The target is a MarR family transcriptional regulator from Halomonas.

Target sequence: MSHDLTSHQWELLAGVLQHGGVLAAPFGHLGVDSLLAGVLSDIDALEERGLIAVERSGDGDEPARLTLTEAGYAALGMA

Starting nanobody, numbered sequentially rather than by an antibody scheme: QVQLVESGGGLVQAGGSLRLSCGASGTISDFKGLGWYRQASGKQRELVASIVVERVTNYADSVKGRFTISRDNAKNTVYLQMNSLKPEDTAVYYCKATYYRDGEVYDYWGQGTQVTVSS

Predicted starting complex, target first:
Amino acid sequence: MSHDLTSHQWELLAGVLQHGGVLAAPFGHLGVDSLLAGVLSDIDALEERGLIAVERSGDGDEPARLTLTEAGYAALGMA
Amino acid sequence: QVQLVESGGGLVQAGGSLRLSCGASGTISDFKGLGWYRQASGKQRELVASIVVERVTNYADSVKGRFTISRDNAKNTVYLQMNSLKPEDTAVYYCKATYYRDGEVYDYWGQGTQVTVSS
């Protein structure tokens, strides 16, 4: 598998678009266990690729706000 | 290479309906962004409707409630149902497919189909 996004990462990216390009915490209020860890991992993967910008807060650097970047919009065919 | 071919355009009276189709030579489930754009004479091309990651739909404000984008993966086709047409909808309508791989965005465009709405 090349460096393509996973299905979950695509769904997360599309989810930010569905909320108008900005998605605010909480992200883990639904999840217990590995679901939260998977969301955090997907956020990191999207941020590393420059598809979202992540505003963080708190001592643990917890994501607070996800914003689609210009590259994120382009990847979704919205540029 | 991906080829997109639009069809279903034509002349229609105001208040009428048309259904545009976009047939693709590639598998449309591989594209994360599929959409319809239009360009009226002398104007910039504008987004009309898109379907992203198979399910998230977006519409220009001017067409909300009147136009519906859909896809049929088995027929490898994207549709635009246009209802309650207005003269302002007169334009060449283009299908667009977007593929993202390894940090690169690839956009593919069809040749366009003319829609003319008479009053």

None of these binders has been made or assayed; their structures and binding effects are all predictions.

Round 1 enters Ser50Tyr, and relative to the starting design, predicted binding deteriorates. Ser50, in the binder's CDR2 loop, only grazes the target's Met78, and with tyrosine no reliable bound arrangement emerges. There is probably too little room for a ring. The starting design remains the current lead.

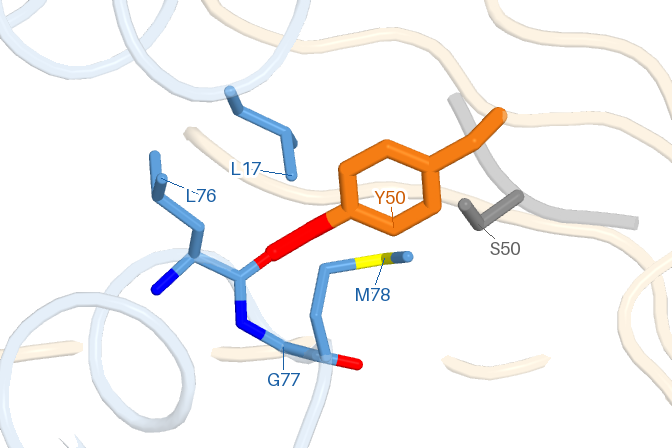
Ser50Tyr near target Leu17, Leu76 and Met78, with the old side chain gray, the new one orange and target residues blue. Throughout, dashed lines are the polar contacts of just the one model drawn; some don't hold up in repeat predictions, and the text doesn't count them.

Once Val52Ile and Asp102Glu are introduced in round 2, the nanobody is predicted to bind more weakly. In CDR2, Ile52 meets the target's Leu17, Leu76 and Met78, just as valine does. In CDR3, Asp102 lies near the like-charged target Asp4, while Glu102 keeps that charge and skims Ser2 and Asp4. These contacts do not explain the loss, and both swaps are dropped.

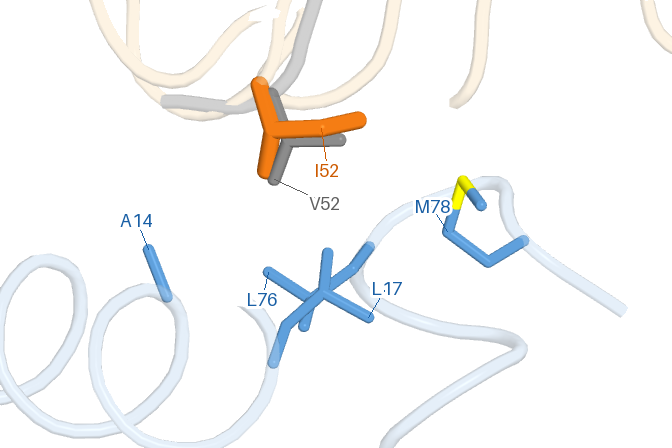
Val52Ile with target Ala14, Leu17, Leu76 and Met78.

If Arg101Lys is introduced, as in round 3, the computed verdict for binding is essentially no change. The CDR3 arginine only brushes the target's Asp4, whereas lysine forms a salt bridge with it. The attraction may merely repay the cost of pulling water away from the charges. Arg101 stays.

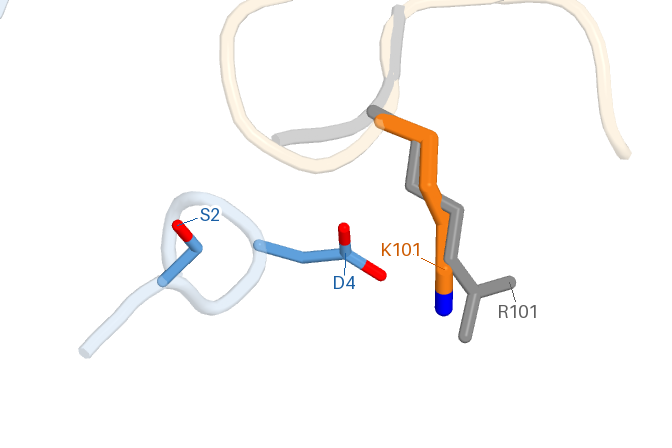
Arg101Lys beside target Ser2 and Asp4.

Introducing Val53Glu in round 4 sharply lowers predicted affinity. Val53, in CDR2, rests against the target's Trp10 and Ala14, and the glutamate variant cannot be placed on the target with confidence. This nonpolar patch of helix probably offers nothing to compensate a buried charge, and valine is retained.

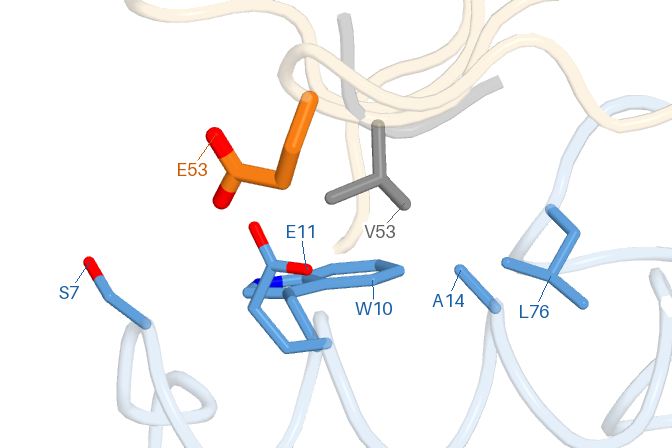
Val53Glu with target Trp10, Glu11 and Ala14.

With Tyr100Thr in round 5, predicted binding goes down steeply. The CDR3 tyrosine lies against the target's Trp10, Leu51 and Ala75, linking three separate stretches of its chain. Threonine is presumably too short to span them, and no convincing complex results. The current lead stands.

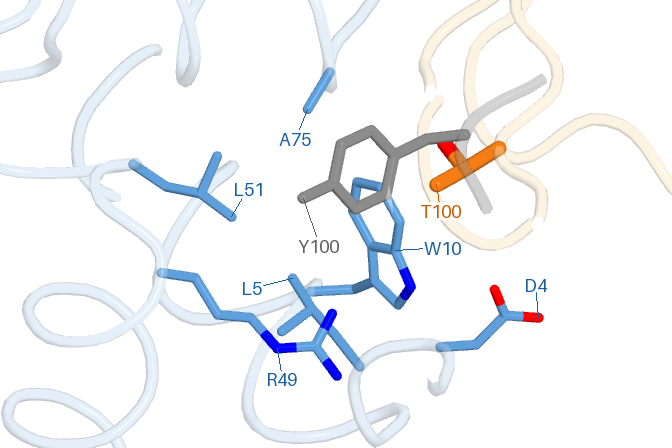
Tyr100Thr among target Leu5, Trp10, Leu51 and Ala75.

Round 6 enters Gly33Trp with Thr98Val, and against the current lead, modelled binding deteriorates severely. Gly33 in CDR1 lightly touches the target's Leu76 and Gly77, Thr98 in CDR3 sits against that same Gly77, and the variant has no dependable binding geometry. Tryptophan may crowd this close approach, or the threonine hydroxyl may be missed. The effects cannot be separated, and neither swap is kept.

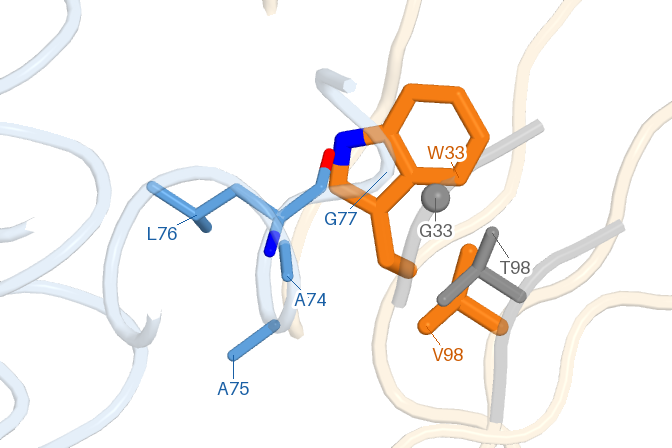
Gly33Trp and Thr98Val beside target Ala74, Ala75, Leu76 and Gly77.

Once Tyr100Trp is introduced in round 7, the nanobody becomes a weaker binder in the prediction. Tryptophan preserves the contacts with the target's Trp10, Leu51 and Ala75 and also reaches Asp4 and Leu5. Touching more of the target need not mean fitting it better, and the larger ring may sit less comfortably. Tyrosine stays.

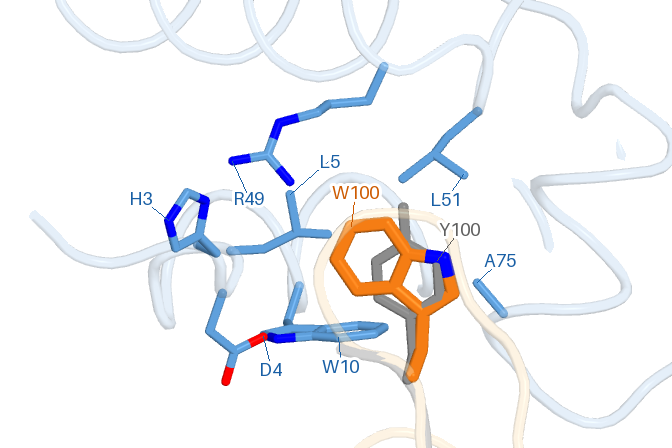
Tyr100Trp among target Asp4, Leu5, Trp10, Leu51 and Ala75.

If Arg55Lys and Tyr100Met are combined, as in round 8, the predicted verdict is impaired binding. Arg55 in CDR2 forms a salt bridge with the target's Glu11, but lysine, despite its matching charge, finds no lasting partner. Met100 still meets target Trp10 but gives up Leu51 and Ala75. Either loss could be responsible, and the pair is set aside.

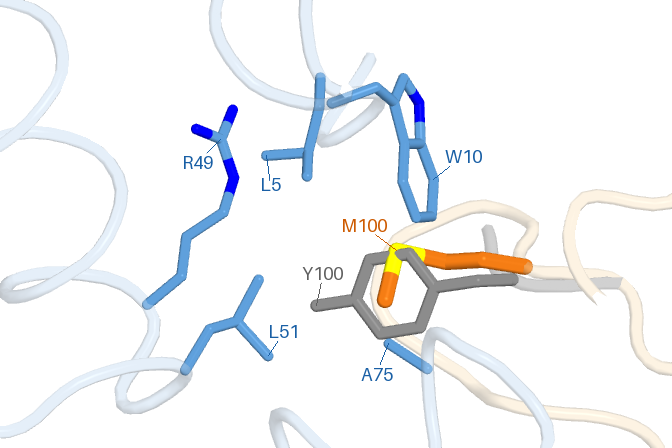
Tyr100Met with target Trp10, Leu51 and Ala75.

Introducing Ser50Arg in round 9 greatly lowers expected affinity. Serine's glancing contact with the target's Met78 gives way to a complex too uncertain to interpret. Since tyrosine also does harm here, limited space is a plausible common cause, perhaps aggravated by arginine's charge. Serine is retained.

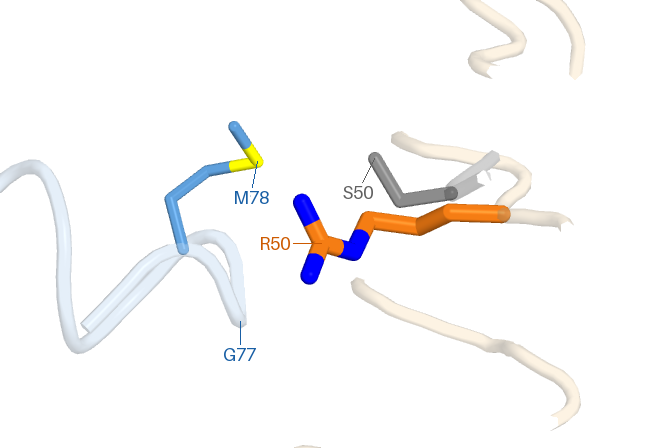
Ser50Arg beside target Gly77 and Met78.

With Tyr99Arg in round 10, predicted binding goes up. Neither side chain at this CDR3 position is in sustained contact with the target, so the contacts offer no explanation. An indirect effect on loop shape or overall charge is possible. The Arg99 variant becomes the current lead.

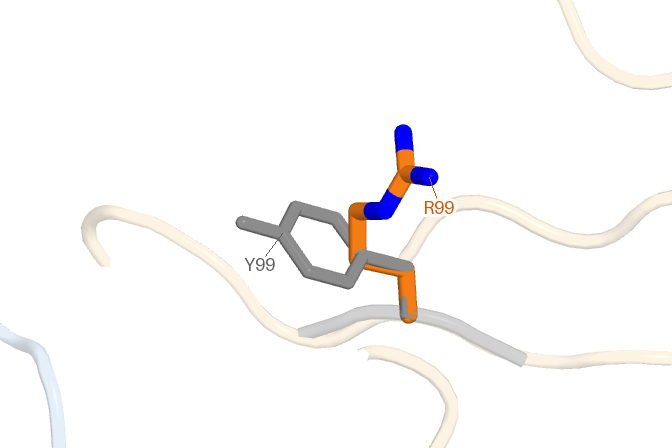
Tyr99Arg, with no target residue close enough to be drawn.

Round 11 enters Gly103Asp, and relative to the new lead, computed binding is about unchanged. The CDR3 glycine skims the target's His3, while aspartate forms a salt bridge with its Arg49. As in round 3, an added charge pair brings no clear benefit alone, and the current lead stays as it is.

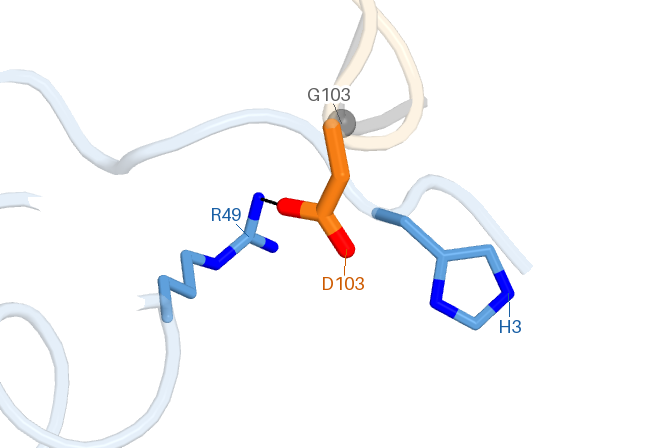
Gly103Asp with target His3 and Arg49.

Once Tyr100Glu is introduced in round 12, the nanobody is predicted to be a far weaker binder. In the current lead, the ring nestles among the target's Leu5, Trp10, Leu51 and Ala75, but glutamate yields no trustworthy placement. A carboxylate seems poorly suited to these hydrophobic neighbours, and the swap is discarded.

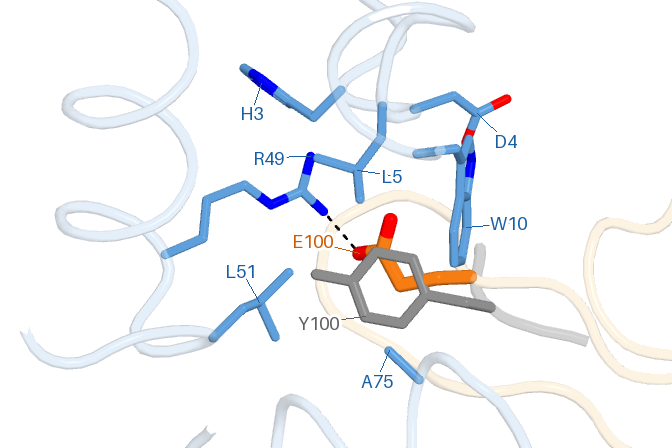
Tyr100Glu among target Leu5, Trp10, Leu51 and Ala75.

If Lys32Pro and Asn58Asp are introduced, as in round 13, the computed verdict is severely impaired binding. Lys32 in CDR1 leans on the target's Trp10, and Asn58 in CDR2 on its Met78; after the swaps, the binding mode is unresolved. Proline could distort its loop, and aspartate could put a charge against a nonpolar side chain. Neither is singled out, and neither is kept.

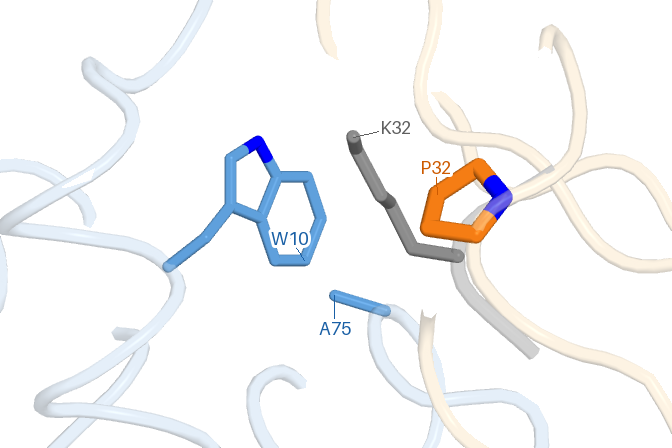
Lys32Pro, laid onto the earlier design's pose, near target Trp10 and Ala75.

Introducing Val56Gly and Arg101Met in round 14 lowers predicted affinity by a wide margin. Val56 in CDR2 presses on the target's Gln18, Arg101 just reaches its Asp4, and the variant lacks a credible bound position. Glycine removes a packing side chain and may loosen the loop, while methionine removes a charge near an acid. Either could matter, and the current lead stands.

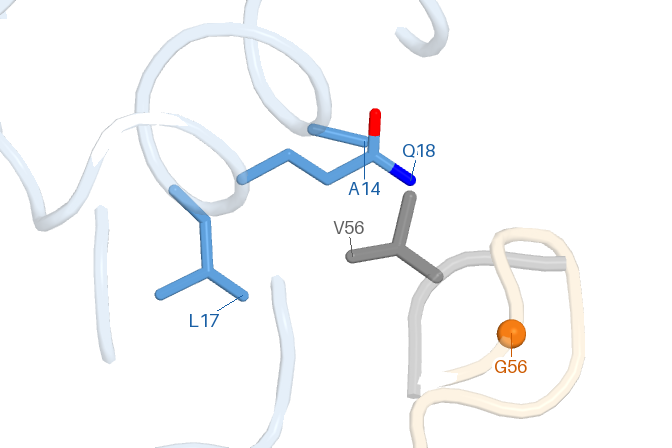
Val56Gly with target Ala14, Leu17 and Gln18.

With Asn58Leu and Gly103Asp in round 15, predicted binding goes up. Where asparagine contacts only the target's Met78, leucine covers both Leu17 and Met78, although the binder's Val52 loses its own contact with Met78. Asp103 again trades a faint touch on target His3 for a salt bridge with Arg49. Because Gly103Asp alone makes little difference to the same lead, leucine's hydrophobic fit is the likelier source of the gain, though the two may cooperate. Both are carried forward.

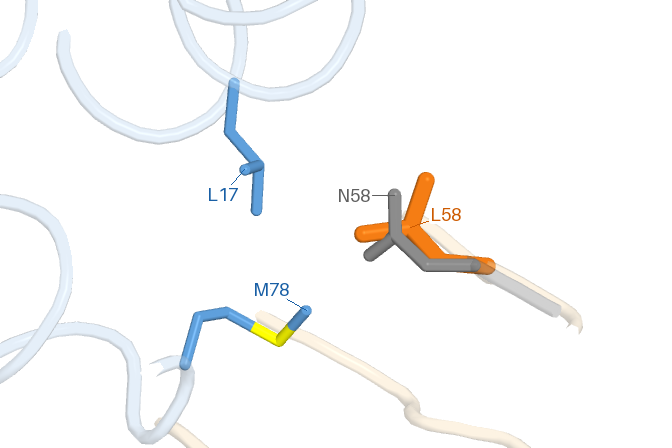
Asn58Leu beside target Leu17 and Met78.

Round 16 enters Lys32Asn, and compared with the updated lead, modelled binding deteriorates. Both side chains lie against the target's Trp10, so no lost partner accounts for the decline. Lysine's long chain and positive tip may suit the aromatic ring better than a short amide does. Lys32 stays.

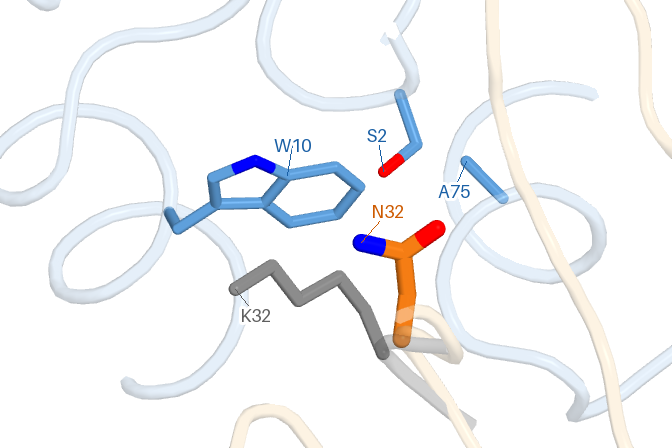
Lys32Asn with target Ser2, Trp10 and Ala75.

Once Lys32Leu is introduced in round 17, the nanobody is expected to bind far more weakly. Leucine retains the contact with target Trp10.

Correction of order: that swap belongs to round 18. Once Tyr100Gly and Val105Thr are introduced in round 17, predicted binding becomes far weaker. Glycine removes the ring that meets the target's Trp10, Leu51 and Ala75, and threonine adds polarity where CDR3's Val105 rests on target Ala74. No well-defined complex remains. Earlier rounds make the lost ring a strong suspect, but Val105Thr may contribute, and both are dropped.

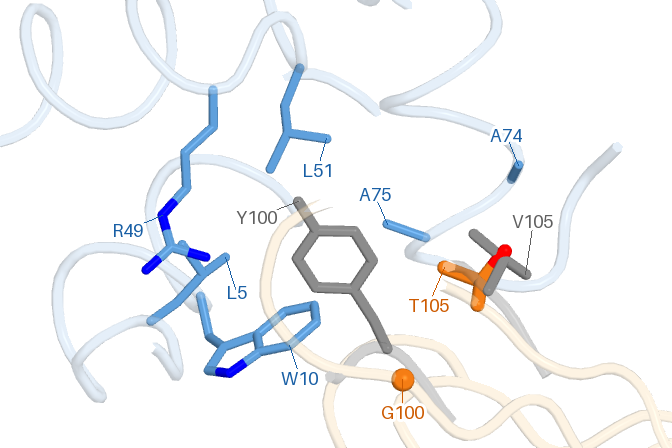
Tyr100Gly and Val105Thr, laid onto the earlier design's pose, near target Trp10, Leu51, Ala74 and Ala75.

If Lys32Leu is introduced, as in round 18, the predicted verdict is greatly impaired binding. Leucine, like lysine, meets the target's Trp10, and the binder's Val53, Val56 and Val105 even gain contacts with target Glu11, Ala14 and Ala75, respectively. The contacts leave the loss unexplained, though asparagine and leucine both lack a positive charge that may favor the tryptophan ring. Lysine is retained.

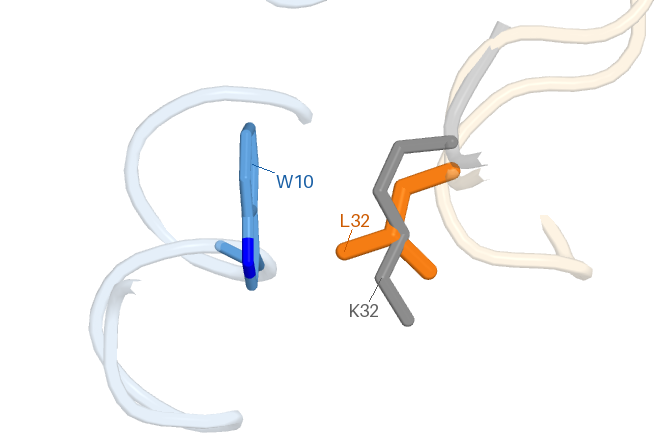
Lys32Leu beside target Trp10.

The best design overall is that of round 15, carrying Asn58Leu, Tyr99Arg and Gly103Asp. It is predicted to bind far better than the starting nanobody, with moderate confidence in its modelled interface.

Final sequence: QVQLVESGGGLVQAGGSLRLSCGASGTISDFKGLGWYRQASGKQRELVASIVVERVTLYADSVKGRFTISRDNAKNTVYLQMNSLKPEDTAVYYCKATRYRDDEVYDYWGQGTQVTVSS

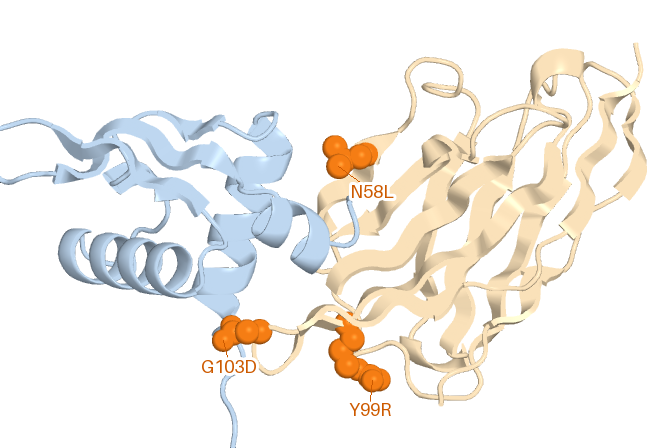
The whole final complex, with the target pale blue, the binder pale orange, and Leu58, Arg99 and Asp103 as orange spheres.

The predictions favor a binder that covers two nonpolar areas of this target. Around the target's Trp10, they favor Tyr100, which also reaches target Leu51 and Ala75, together with a compact hydrophobic Val53 and a long, positive Lys32. Around target Leu17, Leu76 and Met78, the best design presents aliphatic side chains: Val52, Leu58 and the framework's Leu47. The binder's Tyr37 and Lys96 hydrogen-bond to the backbone of target Gly77, while its Val56, Thr98 and Val105 add packing. Arg55 and Asp103 pair with target Glu11 and Arg49, and Arg99 is favored without a steady contact.

The predictions disfavor bulk at binder position 50, an acid at 53, and the uncharged replacements tried for Lys32. Every variant lacking Tyr100 also fares worse. Extra contacts or a new salt bridge do not by themselves ensure tighter predicted binding.